# Side-chain swaps in a minibinder against phosphoheptose isomerase

The starting design is a 65-residue minibinder that lays two helices across a patch of phosphoheptose isomerase made largely of loops.

Target sequence: MTTIANYLGELAQLFSVMEIEDASGQKMSTDEGAKAALDLIGSTKRGHAKTMVVGNGGSAAIASHLQNDLCKAVKMQALVFTEQSLLTALANDDGYQTAYETLIKLWAEPNDLLIAISSSGQSENILRSARAAREANCRIITMSGFASDNPLRRLGEINFYVPSRSYGHVELVHAALGQYLTDALMMKAT

Starting binder sequence: SLLEKMVFKQLNIEFFELTAQIRDALAAGKISGEEYRRRQKALNEKYDAKFEKADAIFDALEALQ

All structures here are computed models, and every binding outcome is a prediction drawn from them, not a measurement.

On binder helix 1, Phe8 rests against target Gly47 and His48, and Asn12 hydrogen-bonds to the Gly47 backbone. Binder Asn12 and Phe15 both meet target Asn111. Further along, binder Phe16 lies against target Asn137, binder Arg23 near target Arg134, and binder Leu26 against target Ser24.

On helix 2, binder Arg37 pairs with target Asp22 and Gln26, and binder Asp48 forms a salt bridge with target Arg46. Binder Phe51 covers target Arg46 and Gly47, while binder Asp55 hydrogen-bonds to target His48.

Every swap is in the binder, and each mutant is compared with the parent, meaning the best design so far.

## Gln40Met and Asn44Asp

Taken together, Gln40Met and Asn44Asp appear neutral for predicted binding. On helix 2, Met40 only grazes target Arg139 and Glu157, as the glutamine does. Asp44 turns a marginal contact with target Arg139 into a salt bridge, but an exposed ion pair may do little more than repay the cost of shedding water. Neither swap is kept.

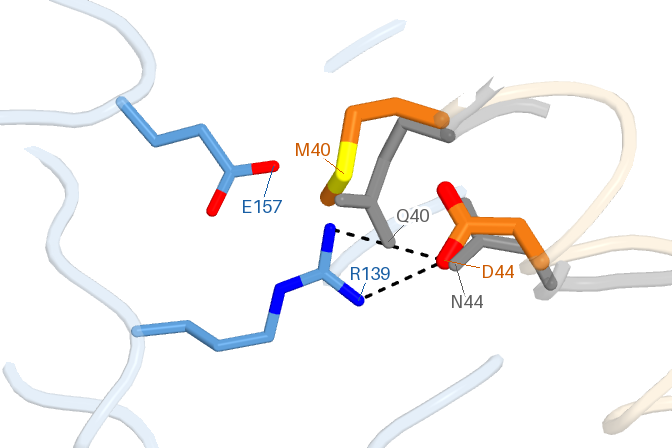
Gln40Met and Asn44Asp near target Arg139 and Glu157, with old side chains gray, new ones orange and target residues blue. Dashes in these pictures mark polar contacts in a single prediction; some don't hold up in repeat predictions, and the text doesn't count them.

## Asn44Ile

Predicted binding after Asn44Ile is worse than that of the parent. Asn44 sits at the fringe of target Arg139, and the mutant cannot be placed reliably. Since aspartate is tolerated here alongside Met40, the position may prefer a polar side chain. Asn44 stays.

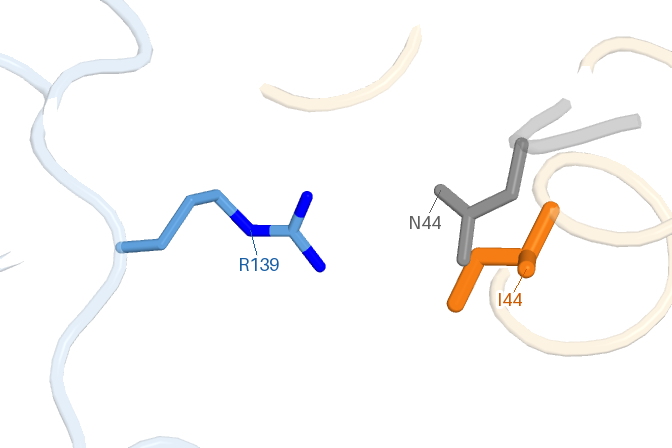
Asn44Ile beside target Arg139.

## Phe16Arg

Modelled engagement of the target rises sharply with Phe16Arg. On helix 1, the phenylalanine leans on target Asn137 alone. Arginine reaches target Pro110, Asn111, Asn137 and Arg139, and hydrogen-bonds to the backbone of Asn137 and Cys138. Binder Ile13 also settles against target Pro110, and binder Tyr36 against target Ser24.

The gain comes despite the nearby positive charge of target Arg139 and the loss of both binder Arg37's salt bridge and the hydrogen bond from binder Asn12's backbone. It could reflect the new contacts, removal of an awkward ring, or both. This mutant becomes the parent.

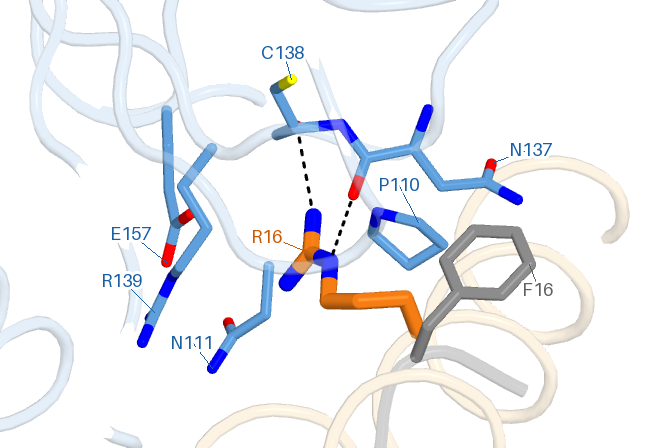
Phe16Arg among target Pro110, Asn111, Asn137, Cys138 and Arg139.

## Arg16Ile

Taken on its own, Arg16Ile appears to disfavor binding in the model. Isoleucine still touches target Pro110, Asn137 and Arg139, but cannot make arginine's hydrogen bonds, and binder Tyr36 loses target Ser24. A branched hydrocarbon seems a poorer match for this largely polar patch, so the parent keeps Arg16.

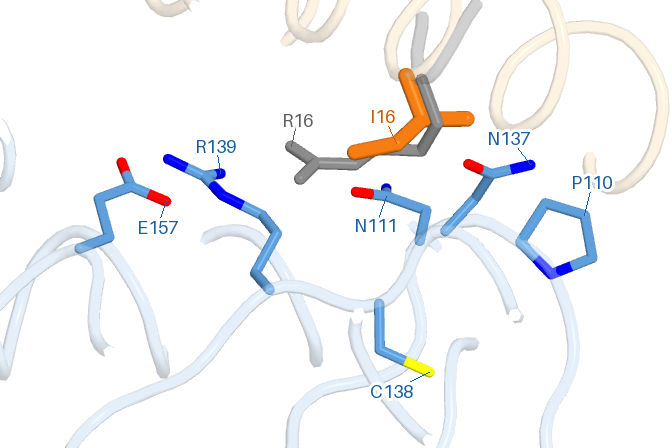
Arg16Ile with target Pro110, Asn137 and Arg139.

## Asn12Tyr

Binding after Asn12Tyr is predicted to be far worse than the parent's. The small amide of Asn12, on helix 1, hydrogen-bonds to target Asn111 and the backbone of target Gly47. The mutant has no dependable pose, but tyrosine is probably too large to bridge those two loops in the same way. The swap is dropped.

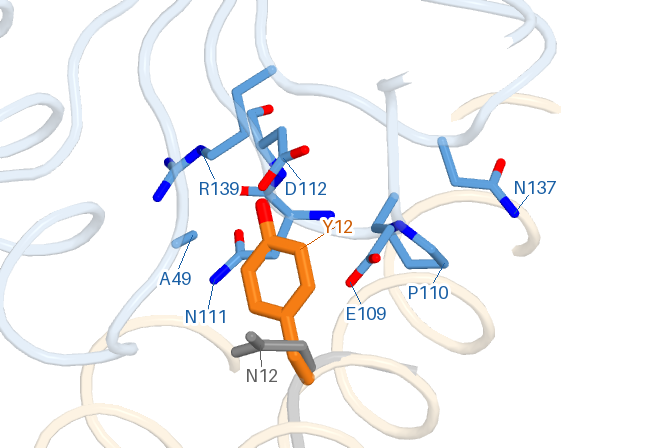
Asn12Tyr laid onto the parent's pose, near target Ala49, Pro110 and Asn111.

## Ile13Lys and Arg23Leu

Predicted engagement strengthens with Ile13Lys and Arg23Leu, both on helix 1. Lys13 has less contact with target Pro110 than isoleucine does. Position 23 trades faint contacts with target Arg134 and Asn137 for a faint one with target Ala23. Removing a positive charge near Arg134 may help, but neither swap is tested alone, so neither can take the credit. Both are carried forward.

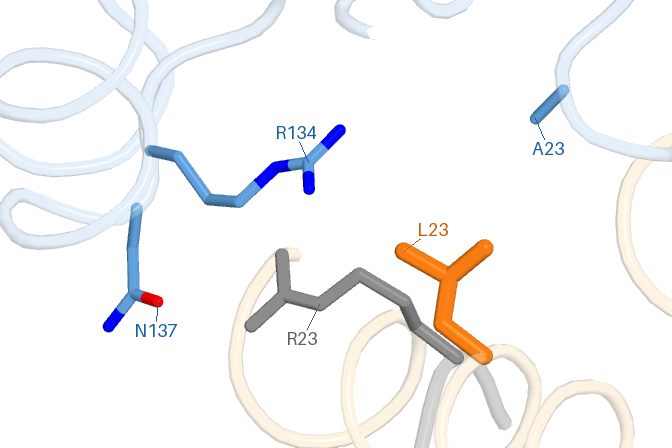
Arg23Leu with target Ala23, Arg134 and Asn137.

## Leu26Met

By itself, Leu26Met appears to leave computed binding unchanged. Both side chains rest on target Ser24 from the end of helix 1, suggesting that either medium-sized nonpolar group serves. Binder Arg37 gains a hydrogen bond to target Gln26 without evident benefit. Leu26 stays.

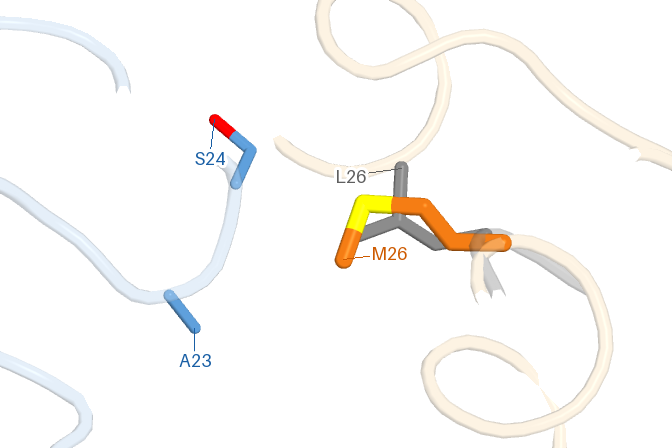
Leu26Met beside target Ala23 and Ser24.

## Tyr36Ala

Expected binding after Tyr36Ala falls far below that of the parent. Tyr36, on helix 2, lies against the target loop at Ala23 and Ser24. The mutant's placement is uncertain, but a methyl group presumably cannot cover the surface that the ring does. The parent keeps its tyrosine.

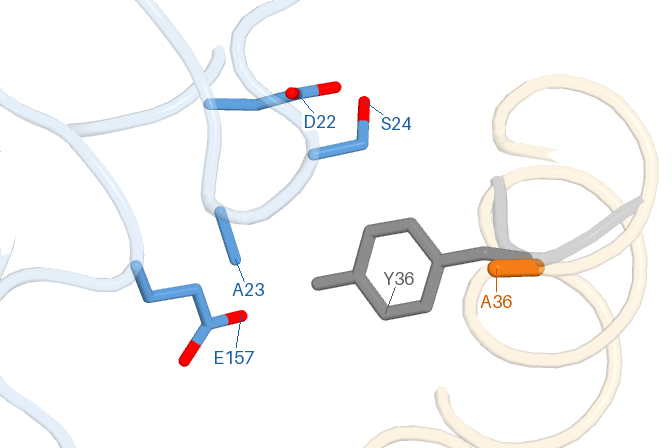
Tyr36Ala laid onto the parent's pose, near target Asp22, Ala23 and Ser24.

## Lys9Arg

Modelled engagement holds steady with Lys9Arg. Either residue forms a salt bridge from helix 1 to target Glu109, so the shape of the positive group seems to matter little. Lys9 is retained.

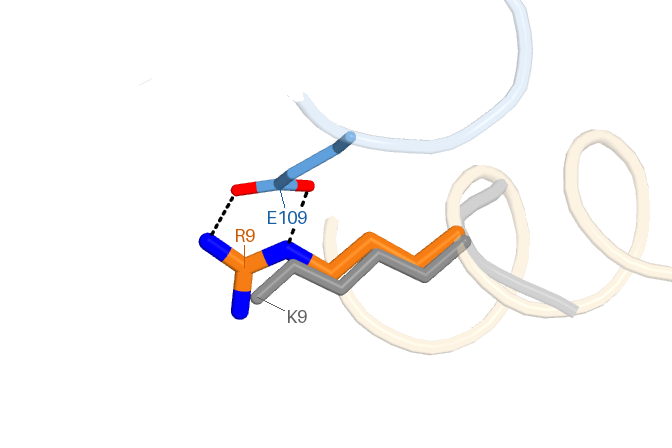
Lys9Arg beside target Glu109.

## Leu23Met

Taken alone, Leu23Met is predicted to be binding-neutral. The longer methionine settles against target Ala23, which leucine only brushes. That added contact may be too small to matter, and Leu23 stays.

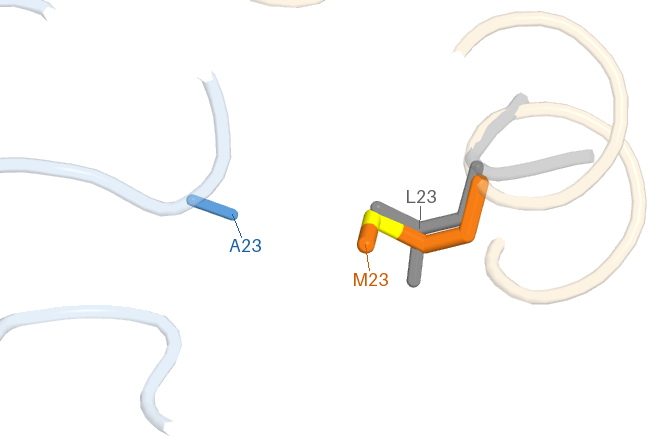
Leu23Met beside target Ala23.

## Phe51Asp

Computed binding after Phe51Asp is far worse than the parent's. The ring of Phe51, on helix 2, covers target Arg46 and Gly47, and the mutant yields no trustworthy pose. Although aspartate could in principle pair with arginine, this spot seems to need a broad packing surface more than an opposite charge. The swap is discarded.

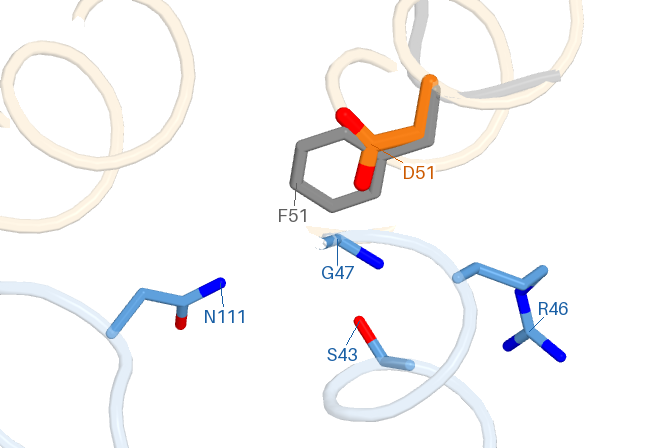
Phe51Asp laid onto the parent's pose, near target Arg46 and Gly47.

## Phe15Gln

Predicted engagement drops steeply with Phe15Gln. From helix 1, the phenylalanine presses against target Asn111 and Arg139, whereas glutamine holds no lasting contact. Amide and guanidinium groups have flat faces, which may explain why a ring suits these polar partners. A new contact between binder Leu26 and target Ala23 does not compensate, and Phe15 stays.

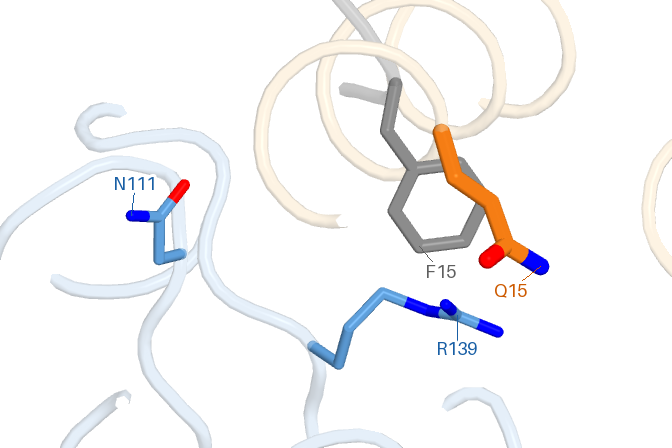
Phe15Gln with target Asn111 and Arg139.

## Tyr36Leu

On its own, Tyr36Leu appears to strongly disfavor binding in the model. The mutant cannot be positioned with confidence, so what replaces tyrosine's contacts with target Ala23 and Ser24 is unknown. With alanine also faring badly, the site probably needs tyrosine's reach, flat shape or hydroxyl, beyond simple hydrophobicity. Tyr36 is kept.

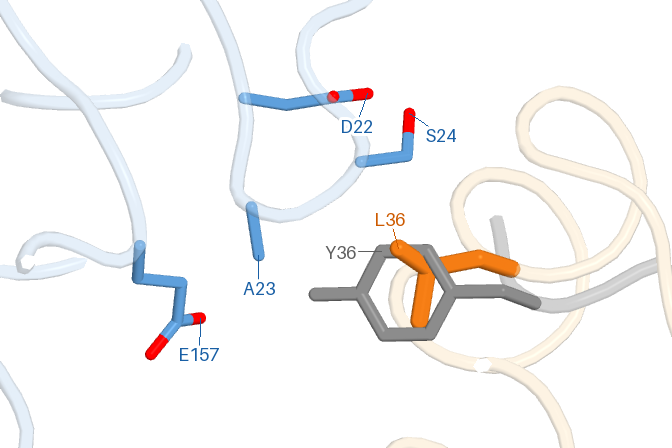
Tyr36Leu near target Asp22, Ala23 and Ser24.

## Asp48Phe

Binding after Asp48Phe is expected to be much weaker than that of the parent. On helix 2, Asp48 hydrogen-bonds to target Ser43 and forms a salt bridge with target Arg46. Phenylalanine leans on Arg46 but supplies neither interaction, which likely explains much of the loss. Binder Phe15 also loses target Arg139, and binder Tyr36 loses target Ser24. Asp48 stays.

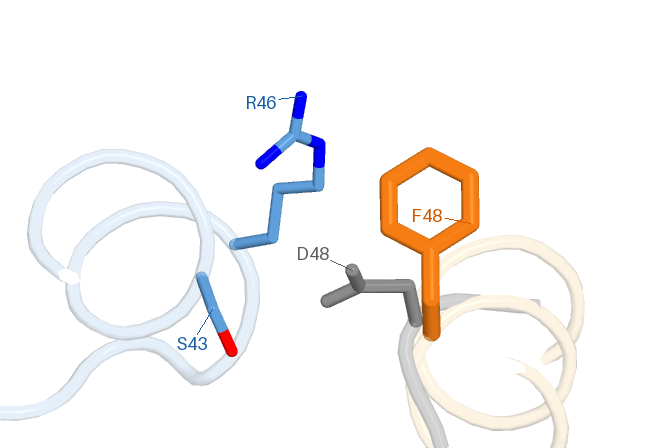
Asp48Phe with target Ser43 and Arg46.

## Phe51Thr and Asp55Val

Computed engagement wanes with Phe51Thr and Asp55Val, both on helix 2. Thr51 touches and hydrogen-bonds to target Arg46 but leaves target Gly47 uncovered. Val55 gives up the hydrogen bond to target His48 and merely skims Arg46.

Elsewhere, binder Glu4 hydrogen-bonds to His48, and binder Leu23 and Asp24 engage target Arg134, without making up the difference. The cost cannot be assigned to either swap alone, and neither is kept.

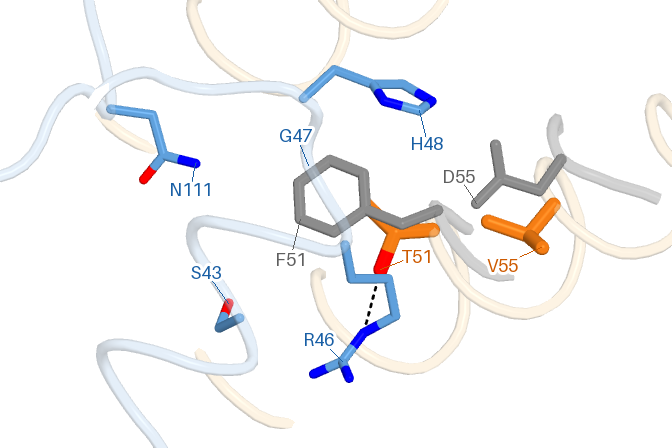
Phe51Thr and Asp55Val near target Arg46, Gly47 and His48.

## Arg16Gly

Taken on its own, Arg16Gly is predicted to favor binding. Glycine loses arginine's hydrogen bonds and scarcely reaches target Pro110, Asn111 and Asn137, but it also removes a positive charge beside target Arg139. Binder Thr19 now meets Arg139, binder Leu23 meets target Arg134, and binder Asp24 forms a salt bridge with Arg134. Meanwhile, binder Phe15 loses Arg139 and binder Tyr36 loses target Ser24.

Glycine usually destabilizes a helix, but here the freed space may let helix 1 settle differently. One reading of all four residues tried is that bulk at position 16 carries a cost, which arginine partly repays through hydrogen bonds while phenylalanine and isoleucine cannot. This mutant becomes the parent.

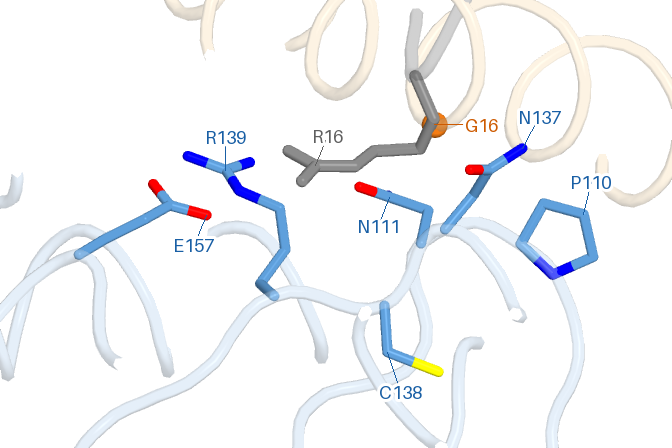
Arg16Gly among target Pro110, Asn111, Asn137 and Arg139.

## Phe51Tyr

Predicted binding after Phe51Tyr is on par with that of the parent. Tyrosine preserves the ring's contact with target Arg46 and Gly47 and adds a hydrogen bond to target Asn111. Set beside the aspartate and threonine mutants, this suggests that the ring matters most. Phe51 stays.

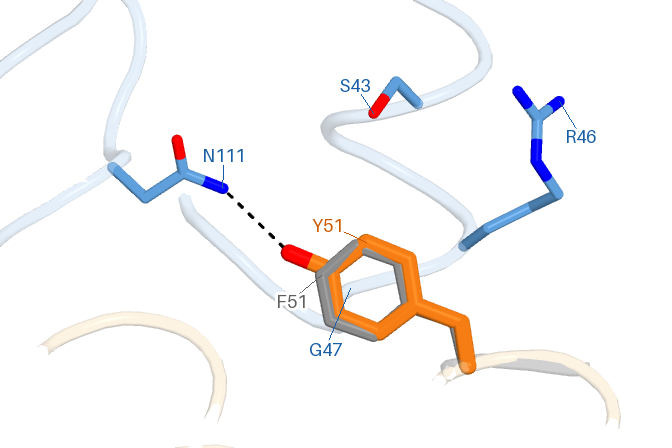
Phe51Tyr with target Arg46, Gly47 and Asn111.

## The design with Ile13Lys, Phe16Gly and Arg23Leu

The best design of the series differs from the start by Ile13Lys, Phe16Gly and Arg23Leu. Its predicted binding is far better than the starting design's, and its interface is modelled with confidence.

Final binder sequence: SLLEKMVFKQLNKEFGELTAQILDALAAGKISGEEYRRRQKALNEKYDAKFEKADAIFDALEALQ

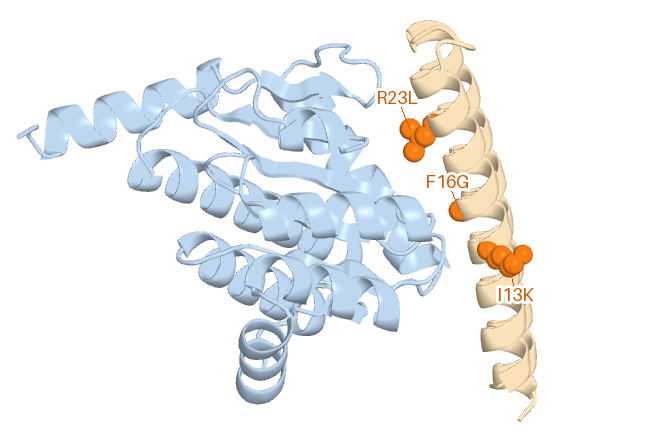
The whole final complex, with the target pale blue, the binder pale orange and side chains that differ from the start as orange spheres.

## What this target wants from a binder

The predictions favor aromatic rings laid against the target's loops and flat polar groups: binder Phe15 on target Asn111, binder Tyr36 on target Ala23, and phenylalanine or tyrosine at binder position 51 over target Arg46 and Gly47. They also favor two short polar anchors, binder Asn12 between target Gly47 and Asn111, and binder Asp48 against target Ser43 and Arg46. Binder Phe8, Thr19, Asp24, Arg37 and Asp55 add contacts, though no mutant isolates their worth.

At binder position 16, glycine ranks highest, and arginine outranks the bulky hydrophobic residues tried. Lys13 and Leu23 are favored as a pair, and position 44 seems best kept polar. There is latitude for lysine or arginine at position 9, and for leucine or methionine at 23 and 26.

The predictions argue against removing the rings at 15, 36 and 51, or putting large aromatics in place of the polar anchors. They also caution against judging a swap by its own contacts, since an added salt bridge or hydrogen bond can leave predicted binding unchanged, while removing a side chain can improve it.